User: A phenylalanine flanked by tyrosines, acids and asparagines marks this helical site on UPF0122 protein E7166_01410, from the Terrabacteria group. My binder is an antibody Fv, numbered sequentially along each chain.

Target: MDSNTKLILLYDYYGELLTDKQKIYFEDYYFNNLTLSEISENNSVSRSAVQKQLKDIEDKLTNYEQKLQIIKRNKQIEKLLNKIDDSKLKNEISKLL

Starting binder: VH: QVQLVQSGAEVKKPGSSVKVSCKASGGNTTGIALSWVRQAPGQGLEWMGWIRLIDSKTNYAQKFQGRVIITADESSNTAYMELNSLKSEDTAVYYCAKIYFGKESSPGGFRIDPLIIWGQGTMVTVSS VL: DIVLTQTPLSLPVSLGDQASISCRSSQSLLDSNGKENLHWYLQKPGQSPKLLIYKVSNRESGVPDRFSGSGSGTDFTLKISRVEAEDLGVYFCSQTSQYPSLTFGAGTKLELK

Modelled complex:
Amino acid sequence: MDSNTKLILLYDYYGELLTDKQKIYFEDYYFNNLTLSEISENNSVSRSAVQKQLKDIEDKLTNYEQKLQIIKRNKQIEKLLNKIDDSKLKNEISKLL
Amino acid sequence: QVQLVQSGAEVKKPGSSVKVSCKASGGNTTGIALSWVRQAPGQGLEWMGWIRLIDSKTNYAQKFQGRVIITADESSNTAYMELNSLKSEDTAVYYCAKIYFGKESSPGGFRIDPLIIWGQGTMVTVSS
Amino acid sequence: DIVLTQTPLSLPVSLGDQASISCRSSQSLLDSNGKENLHWYLQKPGQSPKLLIYKVSNRESGVPDRFSGSGSGTDFTLKISRVEAEDLGVYFCSQTSQYPSLTFGAGTKLELK
């Protein structure tokens, strides 16, 4: 899994812990496909300021998983779910992940 | 900035399948999500489904669930739409379009913004 | 699923006429933030759809001010104050209020009398 794939997954789990500004920078770049230059122009800041913001967001998301490990725990639960025969119970538990 | 280029027109026989491609290039394609929308001649637009290329997460319109398979090759920034058991009613132009997400709706969920960037369309003709 | 009903399906006009197109939703499009995600597209023959109006009344960049959108809840209207030849084509309303789905109206063909 490459670094961008990991980062999108981290955002799916932990993005709500970011400030509104941080969410907008991340979403503009990773979900709405703006370039660094376009984000820089939209916010009247330098391209290097945008890169720094994105790097700070990436580090923050990584640190959340290092401390909380929700992704790691959910993957372990998914492996156990593969051993459950009751498809209704399996589906109910999967909704919680 | 982002551009979407689709594969060429196809003529298919009833009962066969078709696989249409959509390649994203230019600008920033990281994490791009692509939607498939079709239009039969002289008719309206039908949303079929979308895929997020980076992890192949998919969402299908109920009408097409079980008939369409949407896949991706993240390394080439290409999405594919495969439609099985073709009938003459499947004759249509098939478009891909970029999905945009907003965060205004709810935690953990996204709002979808309007489709702005569209591919050129791929005509699929199903005839005996 | 949300159904969008457009009326009329065909709208014959003369150049310079005012045109009005209705889109009715089977459910309210008002989200919890007081926003309505109802959009309008124009599709000219042989072309992909182009966004005209987003979120009821906001014109997309480059769209002339003779186009306006209005409405709320379940009833929405696109108006063209003076139809020009370049405005001919098929107009679609679309909604994106019900994540993860999108839906489109059946279209309204704006054509010369």

How should I read your answers?

Expert: The structures and binding effects are all computed, not measured, and may be mistaken. Each variant is compared with the working design, the best one so far.

User: Heavy-chain Thr30 touches target Asn4, Tyr30 and Asn33, and heavy-chain Lys103 pairs with target Glu16. Rate T30S+K103R as positive, negative or null for affinity.

Expert: Negative, by prediction. The variant has no reliable bound structure, so contacts cannot explain why two conservative mutations fare poorly together.

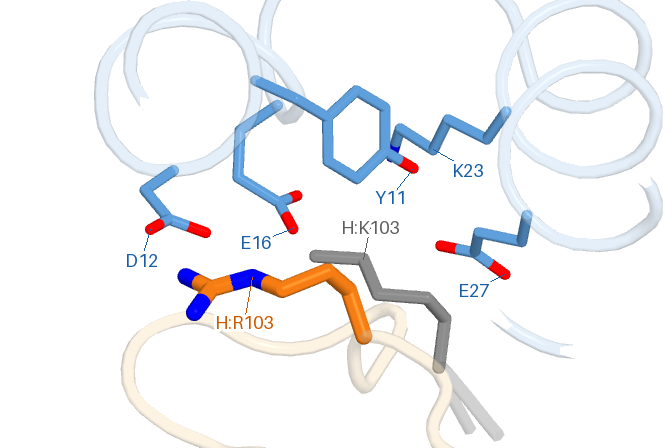
Heavy-chain K103R, overlaid on the earlier pose near target Glu16 and Glu27, with the old side chain gray, the new orange and target residues blue. Dashes in these pictures mark polar contacts in a single prediction; some don't hold up in repeat predictions, and the text doesn't count them.

User: Heavy-chain Arg52 pairs with target Asp12 and touches Ile8, heavy-chain Ile54 rests on target Asn4, Thr5 and Ile8, and heavy-chain Gly108 grazes target Glu16. What does R52L+I54L+G108L do to binding?

Expert: Predicted binding weakens, and the placement is uncertain. Leucine cannot replace arginine's salt bridge, which may contribute, but no mutation is isolated.

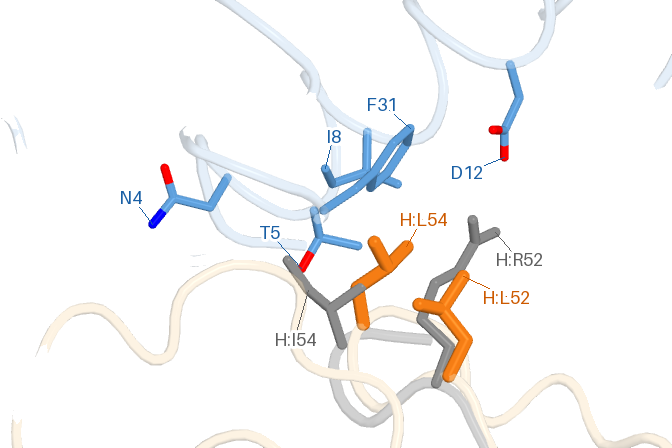
Heavy-chain R52L and I54L, overlaid on the earlier pose near target Ile8 and Asp12.

User: Heavy-chain Gly102, in CDR-H3, makes no lasting contact. Should I expect G102R to bind better or worse?

Expert: Better; modelled binding improves. Arg102 lies against target Glu27 and forms salt bridges with both it and Asp28. A long, positive side chain probably suits these adjacent acids, which glycine leaves unpaired. G102R joins the working design.

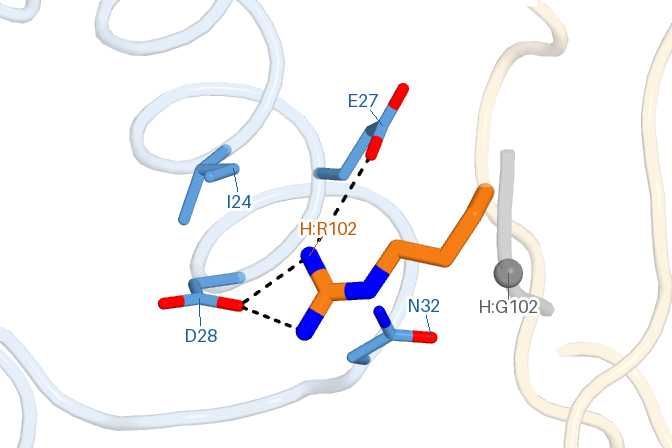
Heavy-chain G102R beside target Glu27 and Asp28.

User: Alongside that arginine, heavy-chain Tyr100 touches target Asn32, while heavy-chain Phe101 rests on target Phe31 and hydrogen-bonds to Asn32 through its backbone. Does Y100F+F101W+R102Y give the target a stronger partner?

Expert: No, a weaker one is predicted, with no dependable structure. Removing the charge that pairs with target Glu27 and Asp28 is a plausible cause, though the other mutations may contribute.

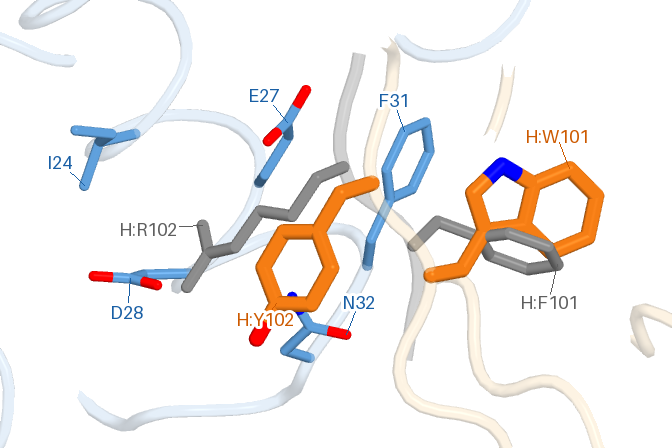
Heavy-chain R102Y and F101W near target Glu27, Asp28 and Phe31.

User: Heavy-chain Ile54 still touches target Asn4, Thr5 and Ile8, and heavy-chain Phe101 sits on target Phe31. How do you rate I54Y+F101Y?

Expert: Strongly positive, most likely, by computation. Tyr54 covers target Thr5 and Ile8 and adds a hydrogen bond to Asp12, while Tyr101 keeps phenylalanine's contacts. Nearby, heavy-chain Thr30 and Gly31 gain contacts and Asn28 loses some. A ring tipped with a hydroxyl seems suited to a greasy patch beside an acid, but the two mutations share the credit. Both carry forward.

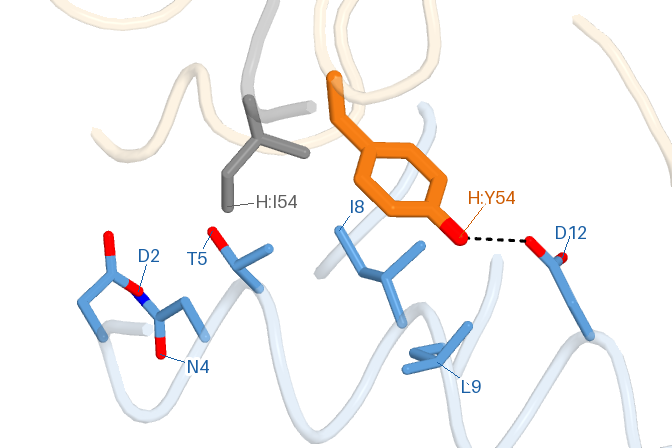
Heavy-chain I54Y beside target Thr5, Ile8 and Asp12.

User: Heavy-chain Thr30 now touches target Asn4, Thr5 and Ile8. Heavy-chain Tyr100 hydrogen-bonds to target Asp28 and touches Asn32 and Leu34, while heavy-chain Ile116 has no steady contact. What consequence does T30S+Y100H+I116T have?

Expert: Binding is predicted to strengthen. Ser30 hydrogen-bonds to target Asn4, His100 does so to Asn32, and Thr116 stays out of contact. Heavy-chain Asn28 also regains a bond to the target's Tyr29 backbone. Smaller polar side chains may match these asparagines well, though their separate effects are unknown. All three enter the working design.

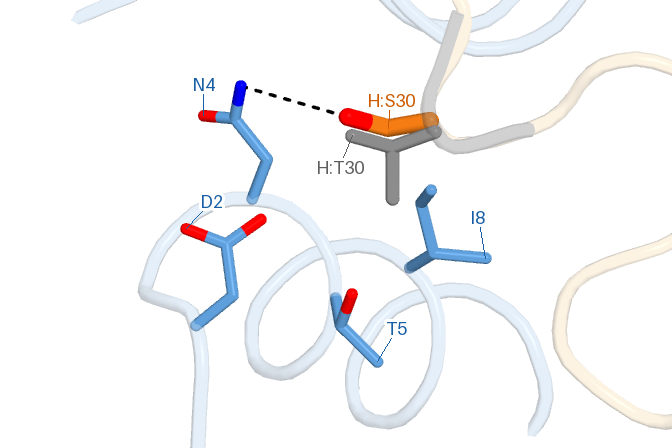
Heavy-chain T30S near target Asn4, Thr5 and Ile8.

User: Heavy-chain Asn28 hydrogen-bonds to target Tyr29 and Asn33, heavy-chain Tyr101 meets target Phe31 and Asn32, and heavy-chain Lys103 now touches target Tyr11, Asp12 and Glu27. Is N28R+Y101L+K103R worth ordering?

Expert: No; predicted binding drops sharply. Arg28 lies against target Tyr29 and Asn33, and Arg103 forms a salt bridge with Glu16, but Leu101 only brushes Glu27 and Phe31. Heavy-chain Ser30 also loses its hydrogen bond. The missing ring at 101 is a suspect.

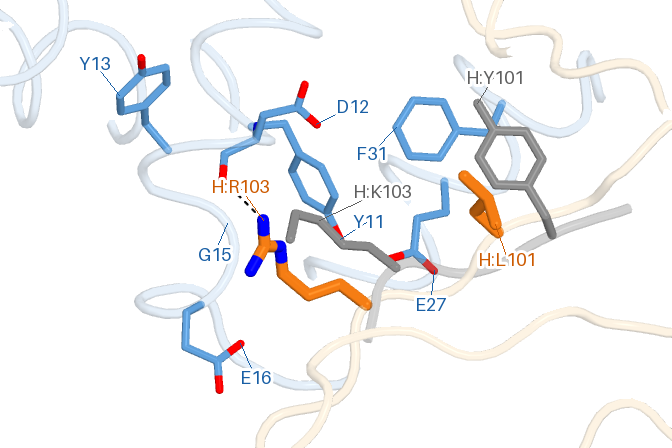
Heavy-chain K103R and Y101L near target Glu16, Glu27 and Phe31.

User: Heavy-chain Asn28 has those bonds to target Tyr29 and Asn33, and light-chain Asn33 has no stable contact. Does heavy-chain N28R with light-chain N33D, N28R+N33D, make a stronger partner?

Expert: No, an equivalent one in the model. Arg28 adds contacts with target Tyr29, Asn33 and Leu34, but heavy-chain Ser30 and Gly31 lose hydrogen bonds, perhaps cancelling the gain. Light-chain Asp33 stays clear of the target.

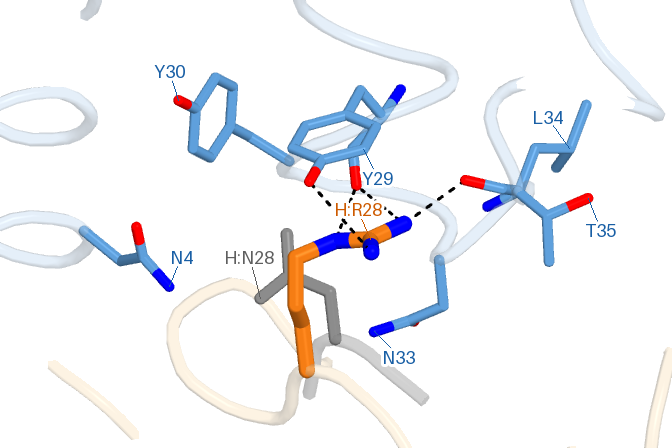
Heavy-chain N28R beside target Tyr29, Asn33 and Leu34.

User: Heavy-chain Tyr101 rests on target Phe31, and light-chain Val56 makes no steady contact. What is your rating for Y101L+V56A?

Expert: Strongly negative, as predicted, and without a trustworthy structure. Suspicion falls on Y101L because it changes a contact residue, though an indirect effect of V56A remains possible.

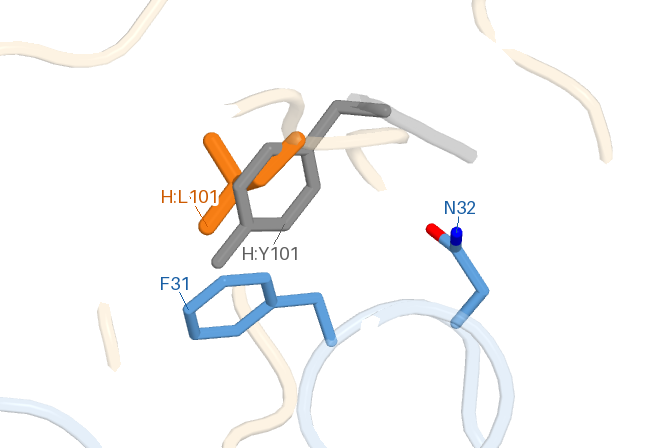
Heavy-chain Y101L near target Phe31 and Asn32.

User: What does heavy-chain N28R do alone, replacing the asparagine that bonds to target Tyr29 and Asn33?

Expert: Predicted binding is essentially unchanged. Arg28 keeps those bonds and adds ones to the target's Tyr29 side chain and Leu34 backbone. Heavy-chain Ser30 loses its bond to target Asn4, and heavy-chain Gly31 its bond to target Tyr30. CDR-H1 seems to trade one set of contacts for another.

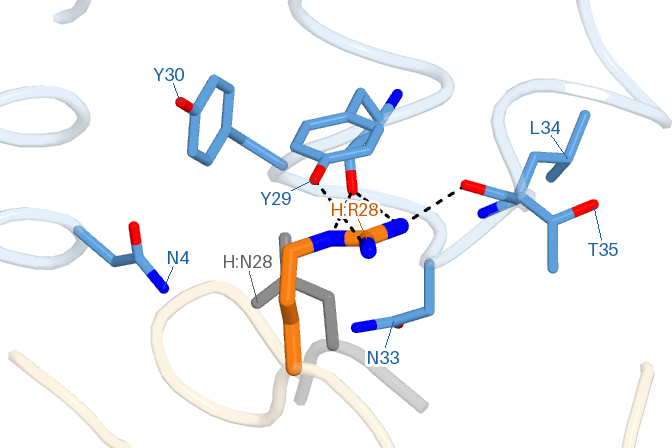
Heavy-chain N28R near target Tyr29, Tyr30 and Leu34.

User: Take Asn28 again, with heavy-chain Ile99, which skims target Asn32, and heavy-chain Lys103, which lies on target Tyr11 and Asp12. Is N28R+I99G+K103R better or worse?

Expert: Neither; it is computed to bind about the same. Arg28 makes the same trade, Gly99 still skims target Asn32, and Arg103 pairs with Glu16 and bonds to Tyr11's backbone. An extra salt bridge need not pay, possibly because charged groups give up water to form it. The working design stays.

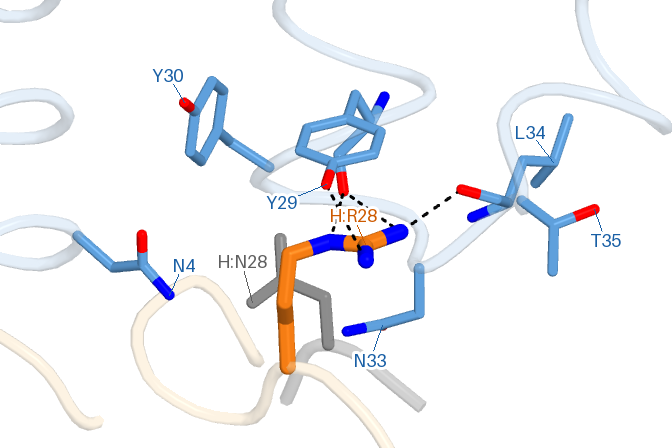
Heavy-chain N28R beside target Tyr29 and Leu34.

User: With heavy-chain Tyr101 on target Phe31 and heavy-chain Lys103 on target Tyr11 and Asp12, would Y101L+K103R give a stronger partner?

Expert: No, a far weaker one is expected. Leu101 keeps its backbone bond to target Asn32 but leaves Phe31. Arg103 touches target Lys23 and bonds to Asp12 and Glu27. Since K103R is tolerated in the previous combination, leucine is the likelier cause.

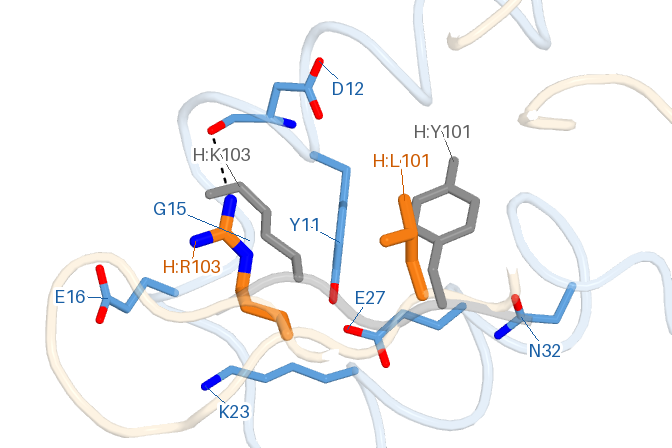
Heavy-chain K103R and Y101L near target Asp12, Lys23 and Asn32.

User: Light-chain Glu36 holds no contact, and heavy-chain Asn28 bonds to target Tyr29 and Asn33. Rate N28R+E36N.

Expert: Null, most likely, on the predictions. Arg28 reaches target Leu34 while heavy-chain Ser30 and Gly31 again lose their bonds. Light-chain Asn36 remains out of contact, so removing that charge appears to matter little.

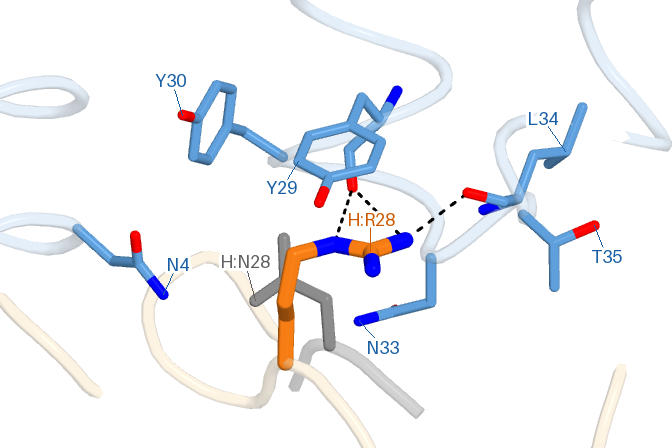
Heavy-chain N28R near target Tyr29, Asn33 and Leu34.

User: What is the consequence of heavy-chain Y101L alone, replacing the ring on target Phe31?

Expert: Modelled binding becomes much weaker. Leu101 still touches target Phe31 and bonds to Asn32, but the binder shifts and heavy-chain Tyr54 loses its bond to target Asp12. This isolates the mutation. A flat ring probably seats the binder in a way that branched leucine cannot, despite being hydrophobic.

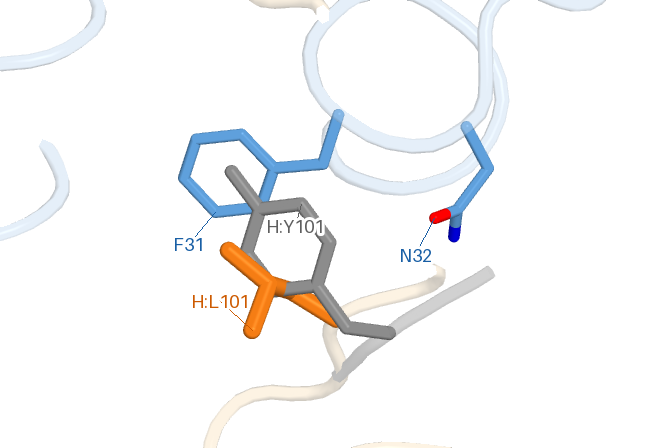
Heavy-chain Y101L beside target Phe31 and Asn32.

User: For that same tyrosine on target Phe31, should I order heavy-chain Y101R?

Expert: No; it is predicted to bind far worse. Arg101 keeps the contacts with target Phe31 and Asn32 and forms a salt bridge with Asp12. However, heavy-chain Arg52 loses its own bridge to that acid, and heavy-chain Tyr54 leaves target Thr5. Arginine seems to compete for an occupied partner while, like leucine, lacking the aromatic ring.

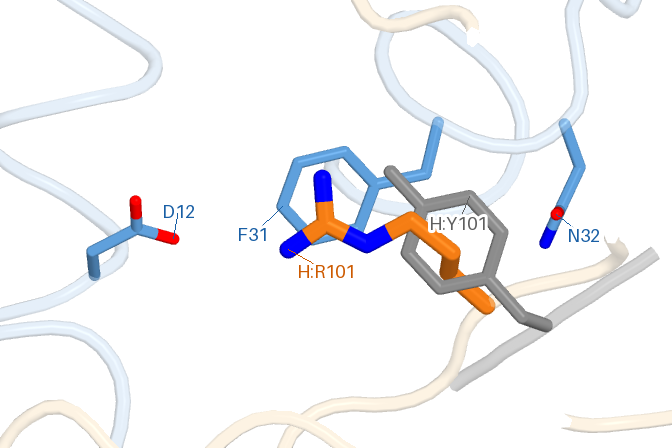
Heavy-chain Y101R beside target Asp12, Phe31 and Asn32.

User: Which design comes out best?

Expert: The working design with heavy-chain T30S+I54Y+Y100H+Y101 in place, that is, T30S+I54Y+Y100H+F101Y+G102R+I116T relative to the start. It is predicted to bind far better than the starting antibody, with a confidently modelled interface.

Final binder: VH: QVQLVQSGAEVKKPGSSVKVSCKASGGNTSGIALSWVRQAPGQGLEWMGWIRLYDSKTNYAQKFQGRVIITADESSNTAYMELNSLKSEDTAVYYCAKIHYRKESSPGGFRIDPLTIWGQGTMVTVSS VL: DIVLTQTPLSLPVSLGDQASISCRSSQSLLDSNGKENLHWYLQKPGQSPKLLIYKVSNRESGVPDRFSGSGSGTDFTLKISRVEAEDLGVYFCSQTSQYPSLTFGAGTKLELK

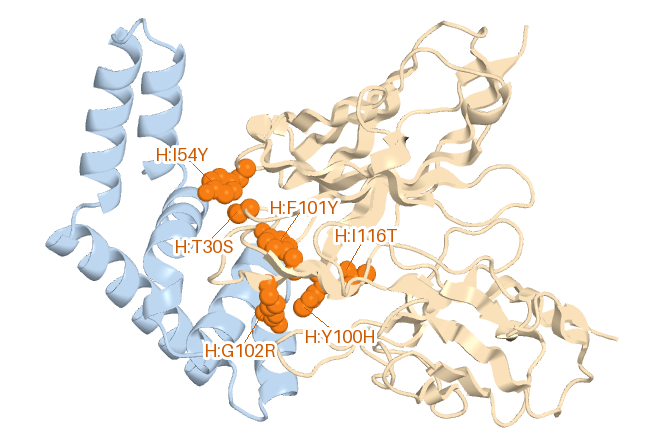
The final complex, with the target pale blue, the binder pale orange and side chains that differ from the start as orange spheres.

User: So what does this target want from a binder?

Expert: The predictions favor a heavy-chain interface with tyrosine at 101 against target Phe31 and arginine at 102 pairing with target Glu27 and Asp28. Single mutations support both positions.

With less certainty, they favor heavy-chain Tyr54 spanning target Thr5, Ile8 and Asp12, heavy-chain Arg52 pairing with that acid, and polar heavy-chain Ser30 and His100 bonding to target Asn4 and Asn32. Heavy-chain Lys98 holds target Asn32 and Asn33, but is never varied.

Avoid leucine or arginine at heavy-chain 101, and be wary of removing the positive charges at 52 and 102. Arginine at heavy-chain 28 or 103 and the light-chain mutations tried show no predicted benefit. A new contact seems worth little when it displaces one the binder already makes.